# Mutations in a nanobody directed at a Lysinibacillus Hsp90 activator-like protein

The binder, a nanobody, covers a patch of mostly hydrophobic strand residues and the loops around it, which mix nonpolar, polar and acidic side chains. This surface belongs to the Activator of Hsp90 ATPase homologue 1/2-like C-terminal domain-containing protein from Lysinibacillus. All structures and binding changes described here are computed, not measured.

Target sequence: MEYKENKSSISIDVSLEKVWHAITDAELLTKWYAPGSTWEIPRLEAGEQIIFTLMPNSHNQLTEKLPMTLTIENVSIHQQFSFYLDIPETLIAISLADDMGKTTVTFNTSGYEASLANLKALLEGNEIPFV

Starting binder sequence: DVQLQESGGGLVQAGGSLRLSCAASGSVSRIKTMGWWRQAPGKEREFVARINSGGSTSLADSVKGRFTISIDSAENTLALQMNRLKPEDTAVYYCFAWTGLYYWGQGTQVTVSS

The two are predicted to dock like this:
Amino acid sequence: MEYKENKSSISIDVSLEKVWHAITDAELLTKWYAPGSTWEIPRLEAGEQIIFTLMPNSHNQLTEKLPMTLTIENVSIHQQFSFYLDIPETLIAISLADDMGKTTVTFNTSGYEASLANLKALLEGNEIPFV
Amino acid sequence: DVQLQESGGGLVQAGGSLRLSCAASGSVSRIKTMGWWRQAPGKEREFVARINSGGSTSLADSVKGRFTISIDSAENTLALQMNRLKPEDTAVYYCFAWTGLYYWGQGTQVTVSS
């Protein structure tokens, strides 16, 4: 019996530069990460804060929006964007790797498979499958 | 999806104790963290305590030494033991679970009278 992977990963047929823009731009993040839940990123620098506002949806059972403060840990251009969740000691890291003109995008934890499918669809010009 | 159901809230005098429970159902094998947040009237929700699947815990400074978080893995039931309660602990207490997505319970009222 194999253990589940403790990562989420996908290959996207676009350049590192385009993927980097989509994972660091607040407007694009709002479309794919958790569609409809908004991102505010005043400064894309380590130590700076993001406001992520989680909206009620069919998955989370919220009755009202919930603003959450995330703290940026790393901004390594075209390599990694990471931040701490509003749950103590919980780091999310998104890493990029070039693979012969495609980009492999990896989250450091499982559970982001639907978000990654959305990112792939967005960047490849298809309809986002998991809203 | 994960469904969460809180219980155990109520009215208690200052200095007293309460034990909150949160039963998890659905895709429970995907849960990486469970915990509690609380919201007092007119205030933002604040973190109370969380426990990771490996058993590591973290508690807010305001409750350290008074509150204990635990989980019964066999029953997928989260507990918050609250001792030496103060009027400042009065709030709606929300159970949460994190799988990569956030799941929240409906909340249970805790009222601490002076």
């Amino acid at each position: 019996m194999e253990y589940k992977e403790n990562k989420s990963s996908i290959s996207i047929d676009v350049s590192l530069e385009k993927v980097w823009h989509a994972i660091t731009d607040a407007e694009l993040l709002t479309k794919w990460y958790a569609p409809g839940s908004t991102w505010e990123i005043p400064r894309l620098e380590a130590g700076e804060q993001i406001i992520f506002t989680l909206m009620p949806n069919s998955h989370n059972q919220l009755t009202e929006k919930l603003p959450m403060t995330l703290t940026i840990e790393n901004v390594s251009i075209h390599q990694q964007f990471s931040f701490y969740l509003d749950i103590p000691e919980t780091l999310i890291a998104i890493s990029l790797a070039d693979d012969m003109g495609k980009t492999t995008v990896t989250f450091n934890t499982s559970g982001y498979e639907a978000s990654l499918a959305n990112l792939k669809a967005l960047l490849e010009g298809n309809e986002i499958p998991f809203v | 999806d994960v469904q969460l159901q809180e219980s155990g809230g109520g009215l208690v005098q200052a200095g007293g104790s309460l034990r909150l429970s949160c039963a998890a159902s659905g895709s429970v094998s995907r849960i990486k963290t469970m915990g509690w947040w609380r919201q007092a009237p007119g205030k933002e929700r604040e973190f109370v305590a969380r426990i990771n699947s490996g058993g590591s815990t973290s508690l807010a400074d305001s409750v350290k030494g008074r509150f204990t978080i635990s989980i019964d893995s066999a029953e997928n039931t989260l507990a918050l033991q609250m001792n030496r309660l103060k009027p400042e602990d009065t709030a709606v207490y929300y159970c949460f679970a994190w799988t990569g997505l956030y799941y929240w319970g409906q909340g249970t009222q805790v009222t601490v009278s002076s």

Numbering is sequential along each chain and follows no antibody scheme. Target Ile87 is surrounded by binder Arg50 from CDR2 and Phe96, Trp98 and Tyr102 from CDR3, while the binder's framework reaches target His59, Leu62, Leu66, Asp86 and Pro88. All mutations are in the binder. Each variant is made from, and compared with, the best design so far, called the reference, which is initially the starting binder.

## Lys32Gln and Trp98Tyr

Lys32 in CDR1 hydrogen-bonds to target Thr109 and the Ser110 backbone, and Trp98 lies against target Leu85, Ile87, Thr90, Ile92 and Tyr112. When modelled together, Lys32Gln and Trp98Tyr appear to impair binding greatly. Gln32 keeps both hydrogen bonds, while Tyr98 loses target Thr90 and meets Tyr112 through a hydrogen bond. The smaller ring may fill the site less well, although neither mutation is isolated.

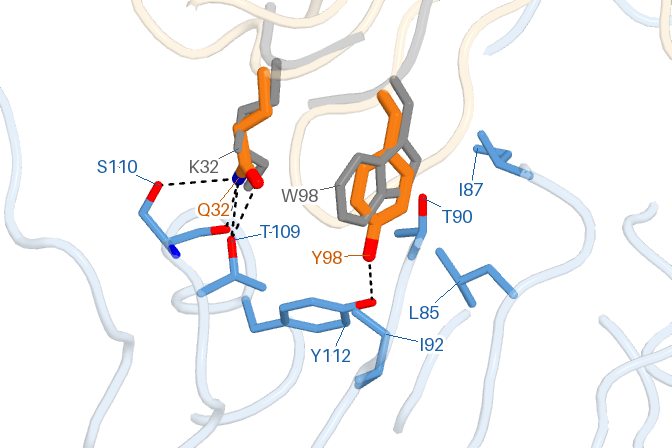
Trp98Tyr and Lys32Gln (old side chains gray, new orange) beside target Leu85, Ile87, Thr90, Ile92, Thr109, Ser110 and Tyr112 (blue). Each close-up shows one of several predicted models, with close polar atoms joined by dashes; the discussion ignores those that don't recur across predictions.

## Ser58Phe and Tyr102Lys

Ser58 in CDR2 rests on target Pro88, and Tyr102 contacts target Leu54, Met68 and Ile87. With Ser58Phe and Tyr102Lys, the nanobody is predicted to bind far more weakly than the reference. It cannot be placed reliably on the target. A charge in a hydrophobic patch and crowding at target Pro88 are both plausible causes.

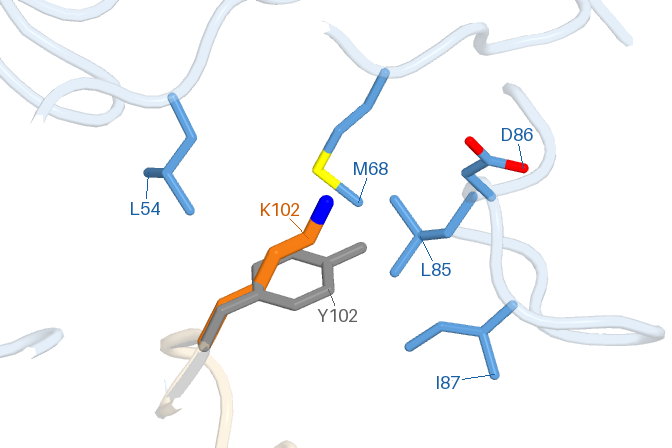
Tyr102Lys overlaid on the reference pose, near target Leu54, Met68 and Ile87.

## Thr99Leu and Gly100Asn

In CDR3, Thr99 grazes target Ser110 and Gly111, and Gly100 grazes target Gly111 and Tyr112. The Thr99Leu and Gly100Asn variant has lower predicted affinity than the reference. Asn100 sits more closely against both neighbours and forms a backbone hydrogen bond to target Tyr112, but binder Tyr102 and Tyr103 lose target Leu54 and His59, respectively. The local gain may come at the expense of packing further along the loop.

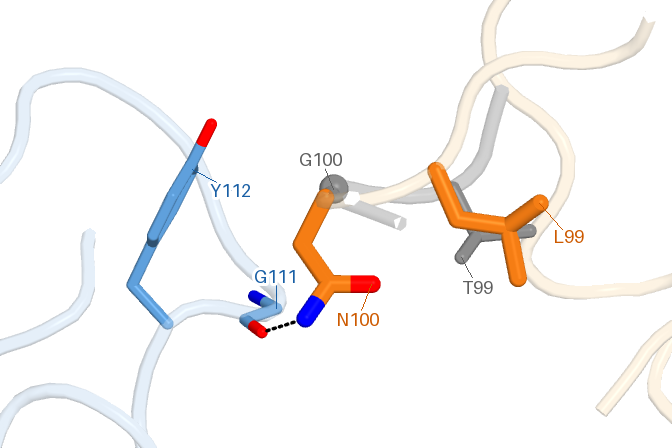
Gly100Asn and Thr99Leu beside target Gly111 and Tyr112.

## Leu101Ala

Leu101 in CDR3 has no persistent contact with the target. Following Leu101Ala, predicted binding is sharply reduced. No dependable binding orientation emerges, a result that the contacts do not explain.

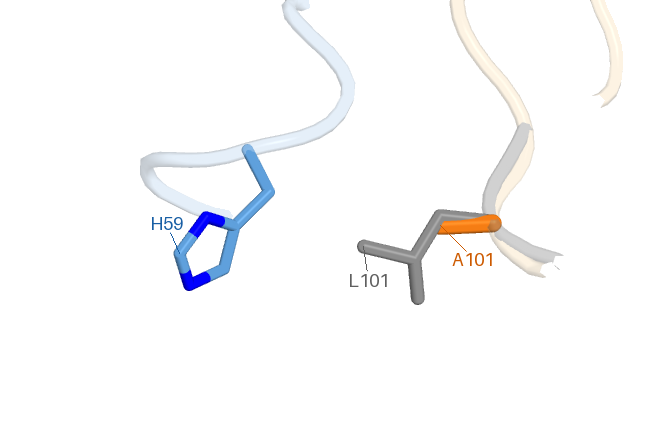
Leu101Ala overlaid on the reference pose, with target His59.

## Ser58Pro and Gly100Leu

Ser58 touches target Pro88, while Gly100 just reaches target Gly111 and Tyr112. If Ser58Pro and Gly100Leu are applied, binding is expected to fall steeply. The geometry of the complex becomes uncertain. Adding proline and removing glycine both restrict the backbone, so either might disturb the binding conformation.

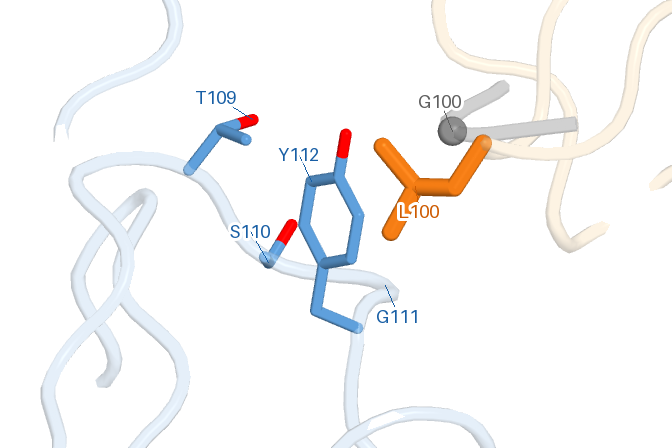
Gly100Leu beside target Thr109, Ser110, Gly111 and Tyr112.

## Trp98Gly and Thr99Ile

Trp98 spans the patch between target Ile87 and Tyr112, whereas Thr99 makes only glancing contact. The computed verdict on Trp98Gly with Thr99Ile is greatly reduced binding. Gly98 holds no stable contact, Ile99 only brushes target Gly111, and the binder shifts, losing its contacts from Lys32 to target Thr109 and from Tyr102 to target Leu54. Removal of the large indole ring probably deprives the interface of an anchor.

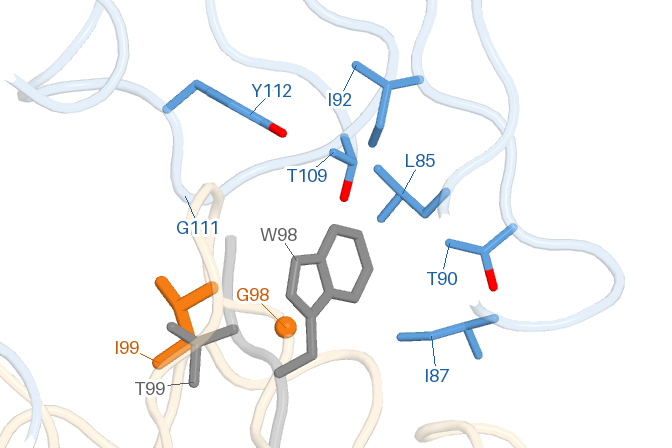
Trp98Gly and Thr99Ile with target Leu85, Ile87, Thr90, Ile92, Gly111 and Tyr112.

## Ser58Ala

Ser58 presents a small polar side chain to target Pro88. Modelled alone, Ser58Ala appears to enhance binding, and this variant becomes the reference. Ala58 keeps the same contact. A methyl group probably suits the nonpolar proline ring better, since it leaves no hydroxyl to be stripped of water.

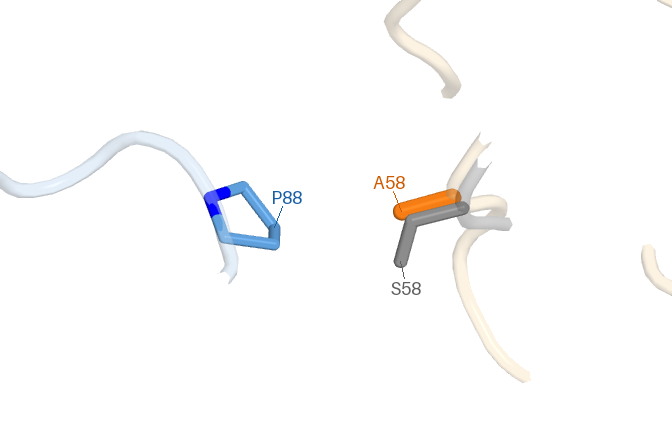
Ser58Ala beside target Pro88.

## Leu101Ala and Tyr102Phe

Leu101 lacks a regular target partner, and Tyr102 lies on target Leu54, Met68 and Ile87. With Leu101Ala and Tyr102Phe, the nanobody is predicted to bind much more weakly than the reference. Its placement is too uncertain to assign contacts. Leu101Ala alone behaves similarly in the starting binder, so the loss need not reflect the phenylalanine.

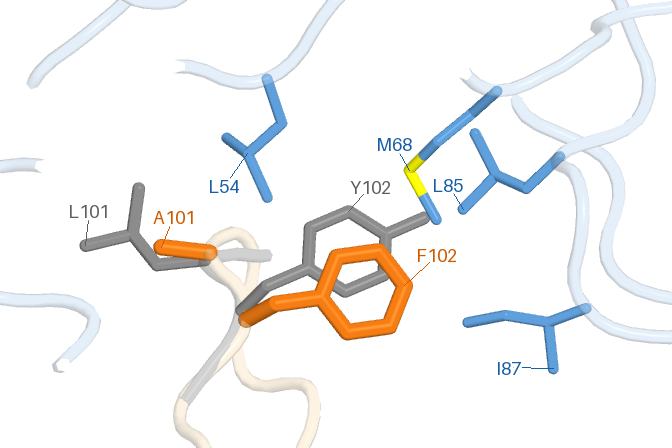
Tyr102Phe and Leu101Ala overlaid on the reference pose, near target Leu54, Met68, Leu85 and Ile87.

## Thr33Val and Gly100Arg

Thr33 in CDR1 lightly touches target Ile87, and Gly100 skims target Gly111 and Tyr112. For the Thr33Val and Gly100Arg variant, predicted affinity is far lower than for the reference. Val33 makes only marginal contact with target Ile87 and Thr90. Arg100 presses against target Gly111 and Tyr112 and hydrogen-bonds to target Ser115 and the target Tyr33 backbone, but binder Ala58 leaves target Pro88. Accommodating arginine may unsettle existing packing.

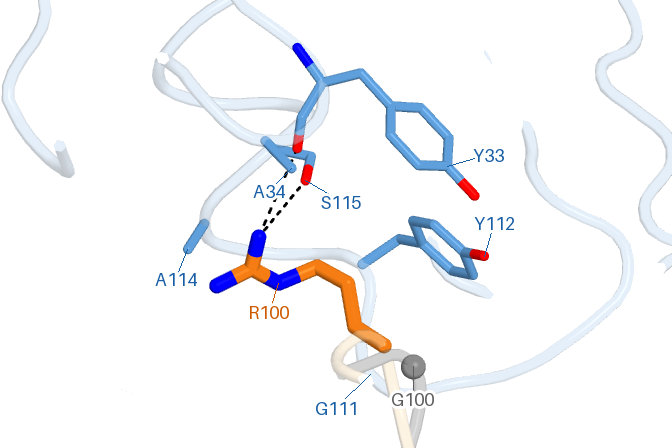
Gly100Arg with target Tyr33, Gly111, Tyr112 and Ser115.

## Thr33Ile and Ser53Arg

Thr33 sits at the edge of target Ile87, and Ser53 in CDR2 has no lasting target contact. Following Thr33Ile and Ser53Arg, predicted binding is enhanced, and both join Ala58 in the reference. Ile33 packs against target Ile87 and Thr90, while binder Trp98 gives up Thr90 and binder Lys32 gains packing with target Ser110. Arg53 finds no stable partner. The larger hydrophobic residue at position 33 is a plausible explanation, but the two contributions cannot be separated.

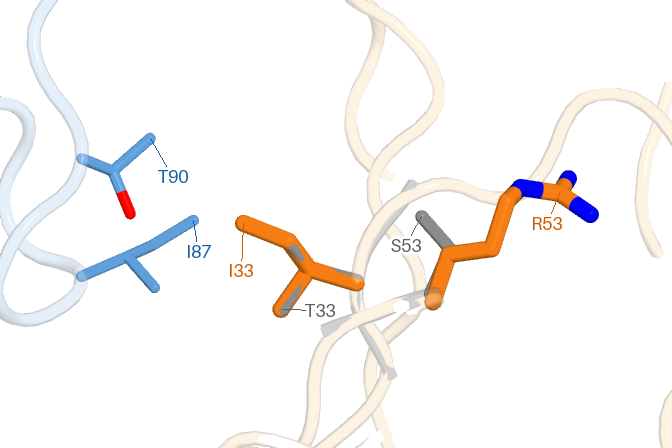
Thr33Ile and Ser53Arg with target Ile87 and Thr90.

## Lys32Gln and Phe96Val

Lys32 now lies against target Ser110 and hydrogen-bonds to it, and Phe96 contacts target Ile87. If Lys32Gln and Phe96Val are introduced, binding is expected to drop markedly. No well-defined complex results. Valine may be too short to cover target Ile87, although a cost from Gln32, also present in an earlier unfavorable pair, is possible too.

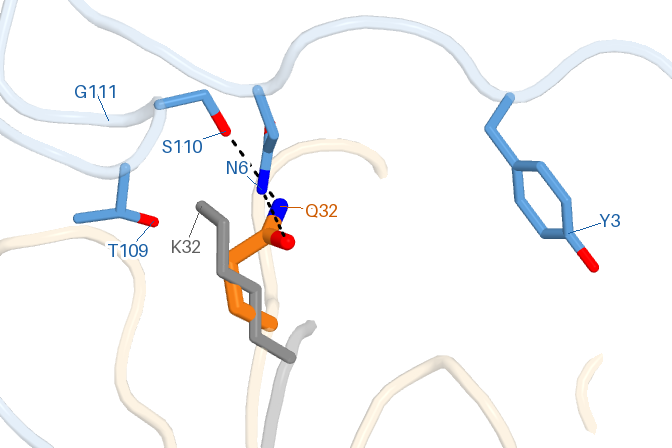
Lys32Gln near target Thr109, Ser110 and Gly111.

## Arg50Lys and Gly100Leu

Arg50 rests on target Ile87, hydrogen-bonds to the Pro88 backbone and forms a salt bridge with Glu89; binder Gly100 brushes target Gly111 and Tyr112. The computed verdict on Arg50Lys with Gly100Leu is strongly reduced binding. Lys50 keeps the first two contacts but exchanges the salt bridge for a hydrogen bond to target Thr90. Leu100 meets its neighbours more fully, yet binder Lys32, Trp37 and Ala58 lose packing with target Ser110, Met68 and Pro88, respectively. Either the missing charge pair or the added bulk could be responsible.

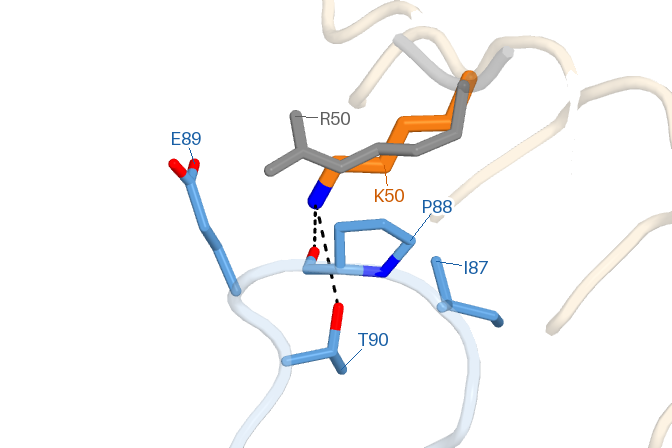
Arg50Lys beside target Ile87, Pro88, Glu89 and Thr90.

## Leu101Ala with Ile33, Arg53 and Ala58 present

Leu101 still makes no consistent target contact. Modelled in this background, Leu101Ala appears to leave binding about the same, and the reference is retained. Ala101 does not engage the target either. The contrast with the starting binder suggests that the accumulated mutations make the interface more tolerant of this change.

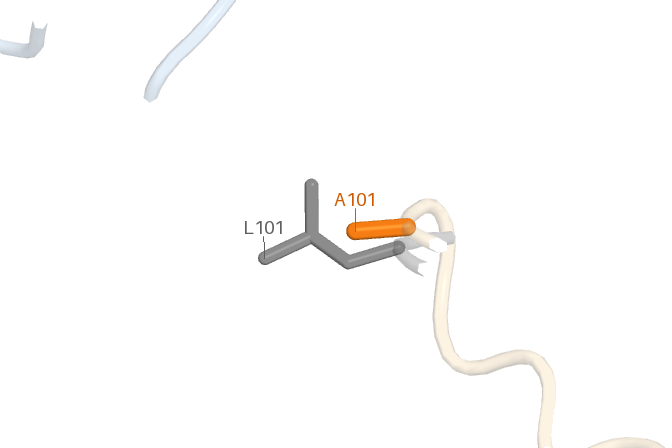
Leu101Ala, with no target residue near enough to be drawn.

## Leu101Ala and Tyr102Phe with Ile33, Arg53 and Ala58 present

Tyr102 covers target Leu54, Met68 and Ile87, while binder Leu101 remains without a partner. With Leu101Ala and Tyr102Phe, this binder is predicted to bind more strongly than the reference, which it replaces. Phe102 keeps the same partners and Ala101 gains none. Because Leu101Ala alone is roughly neutral here, the gain probably comes from Phe102, whose ring lacks a hydroxyl and may better match the nonpolar patch.

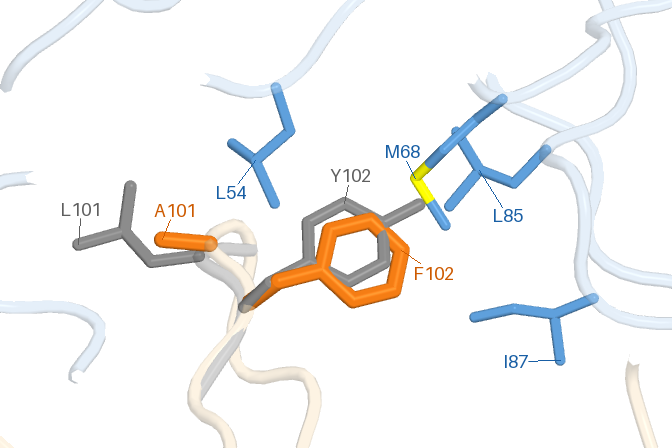
Tyr102Phe and Leu101Ala with target Leu54, Met68, Leu85 and Ile87.

## Phe102Tyr and Tyr103Phe

Phe102 contacts target Leu54, Met68 and Ile87, and binder Tyr103 leans on target His59. The Phe102Tyr and Tyr103Phe variant has lower predicted affinity than the reference and is not kept. Both rings retain their partners. The result fits a penalty for restoring the hydroxyl at position 102, although removing it at position 103 may also contribute.

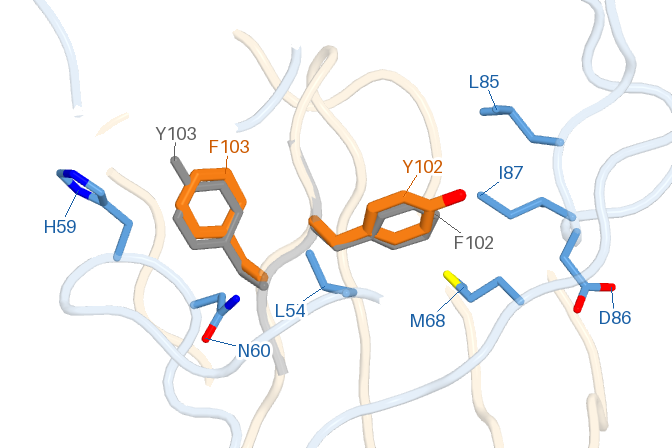
Phe102Tyr and Tyr103Phe near target Leu54, His59, Met68 and Ile87.

## The resulting design and its interface

The best design carries Thr33Ile, Ser53Arg, Ser58Ala, Leu101Ala and Tyr102Phe. It is predicted to bind far better than the starting binder, and its interface is modelled with confidence.

Final binder sequence: DVQLQESGGGLVQAGGSLRLSCAASGSVSRIKIMGWWRQAPGKEREFVARINRGGSTALADSVKGRFTISIDSAENTLALQMNRLKPEDTAVYYCFAWTGAFYWGQGTQVTVSS

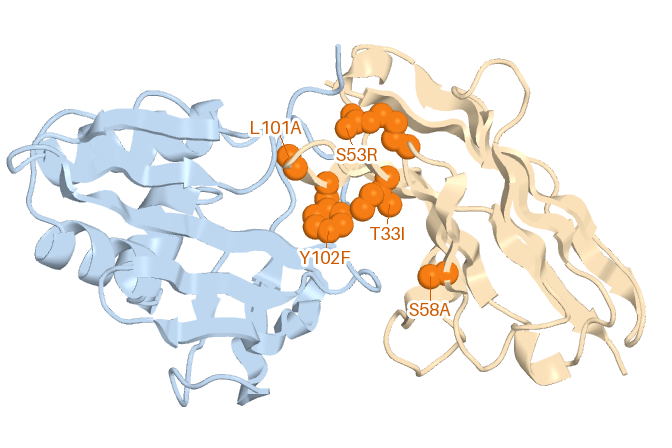
The whole final complex, with the target pale blue, the binder pale orange and side chains that differ from the start as orange spheres.

The predictions favor a hydrophobic enclosure around target Ile87, built from binder Ile33, Phe96, Trp98 and Phe102. Large aromatic rings suit the CDR3 positions, apparently without a hydroxyl at 102, and a small nonpolar residue suits position 58 against target Pro88. The favored design also keeps Arg50 paired with target Glu89, Lys32 bonded to target Ser110 and Tyr103 against target His59. Framework residues Asp1, Trp37, Arg45, Phe47 and Trp104 complete the interface, although no variant tests them.

The predictions disfavor variants with smaller residues at binder positions 96 or 98, lysine at 50 or 102, glutamine at 32, or phenylalanine or proline at 58, though all of this evidence comes from paired mutations. Alanine at 101 is tolerated only once the interface has been improved elsewhere. Position 100 appears best left as glycine: every variant that replaces it fares worse, and wherever a larger residue there gains contacts, established packing is lost elsewhere.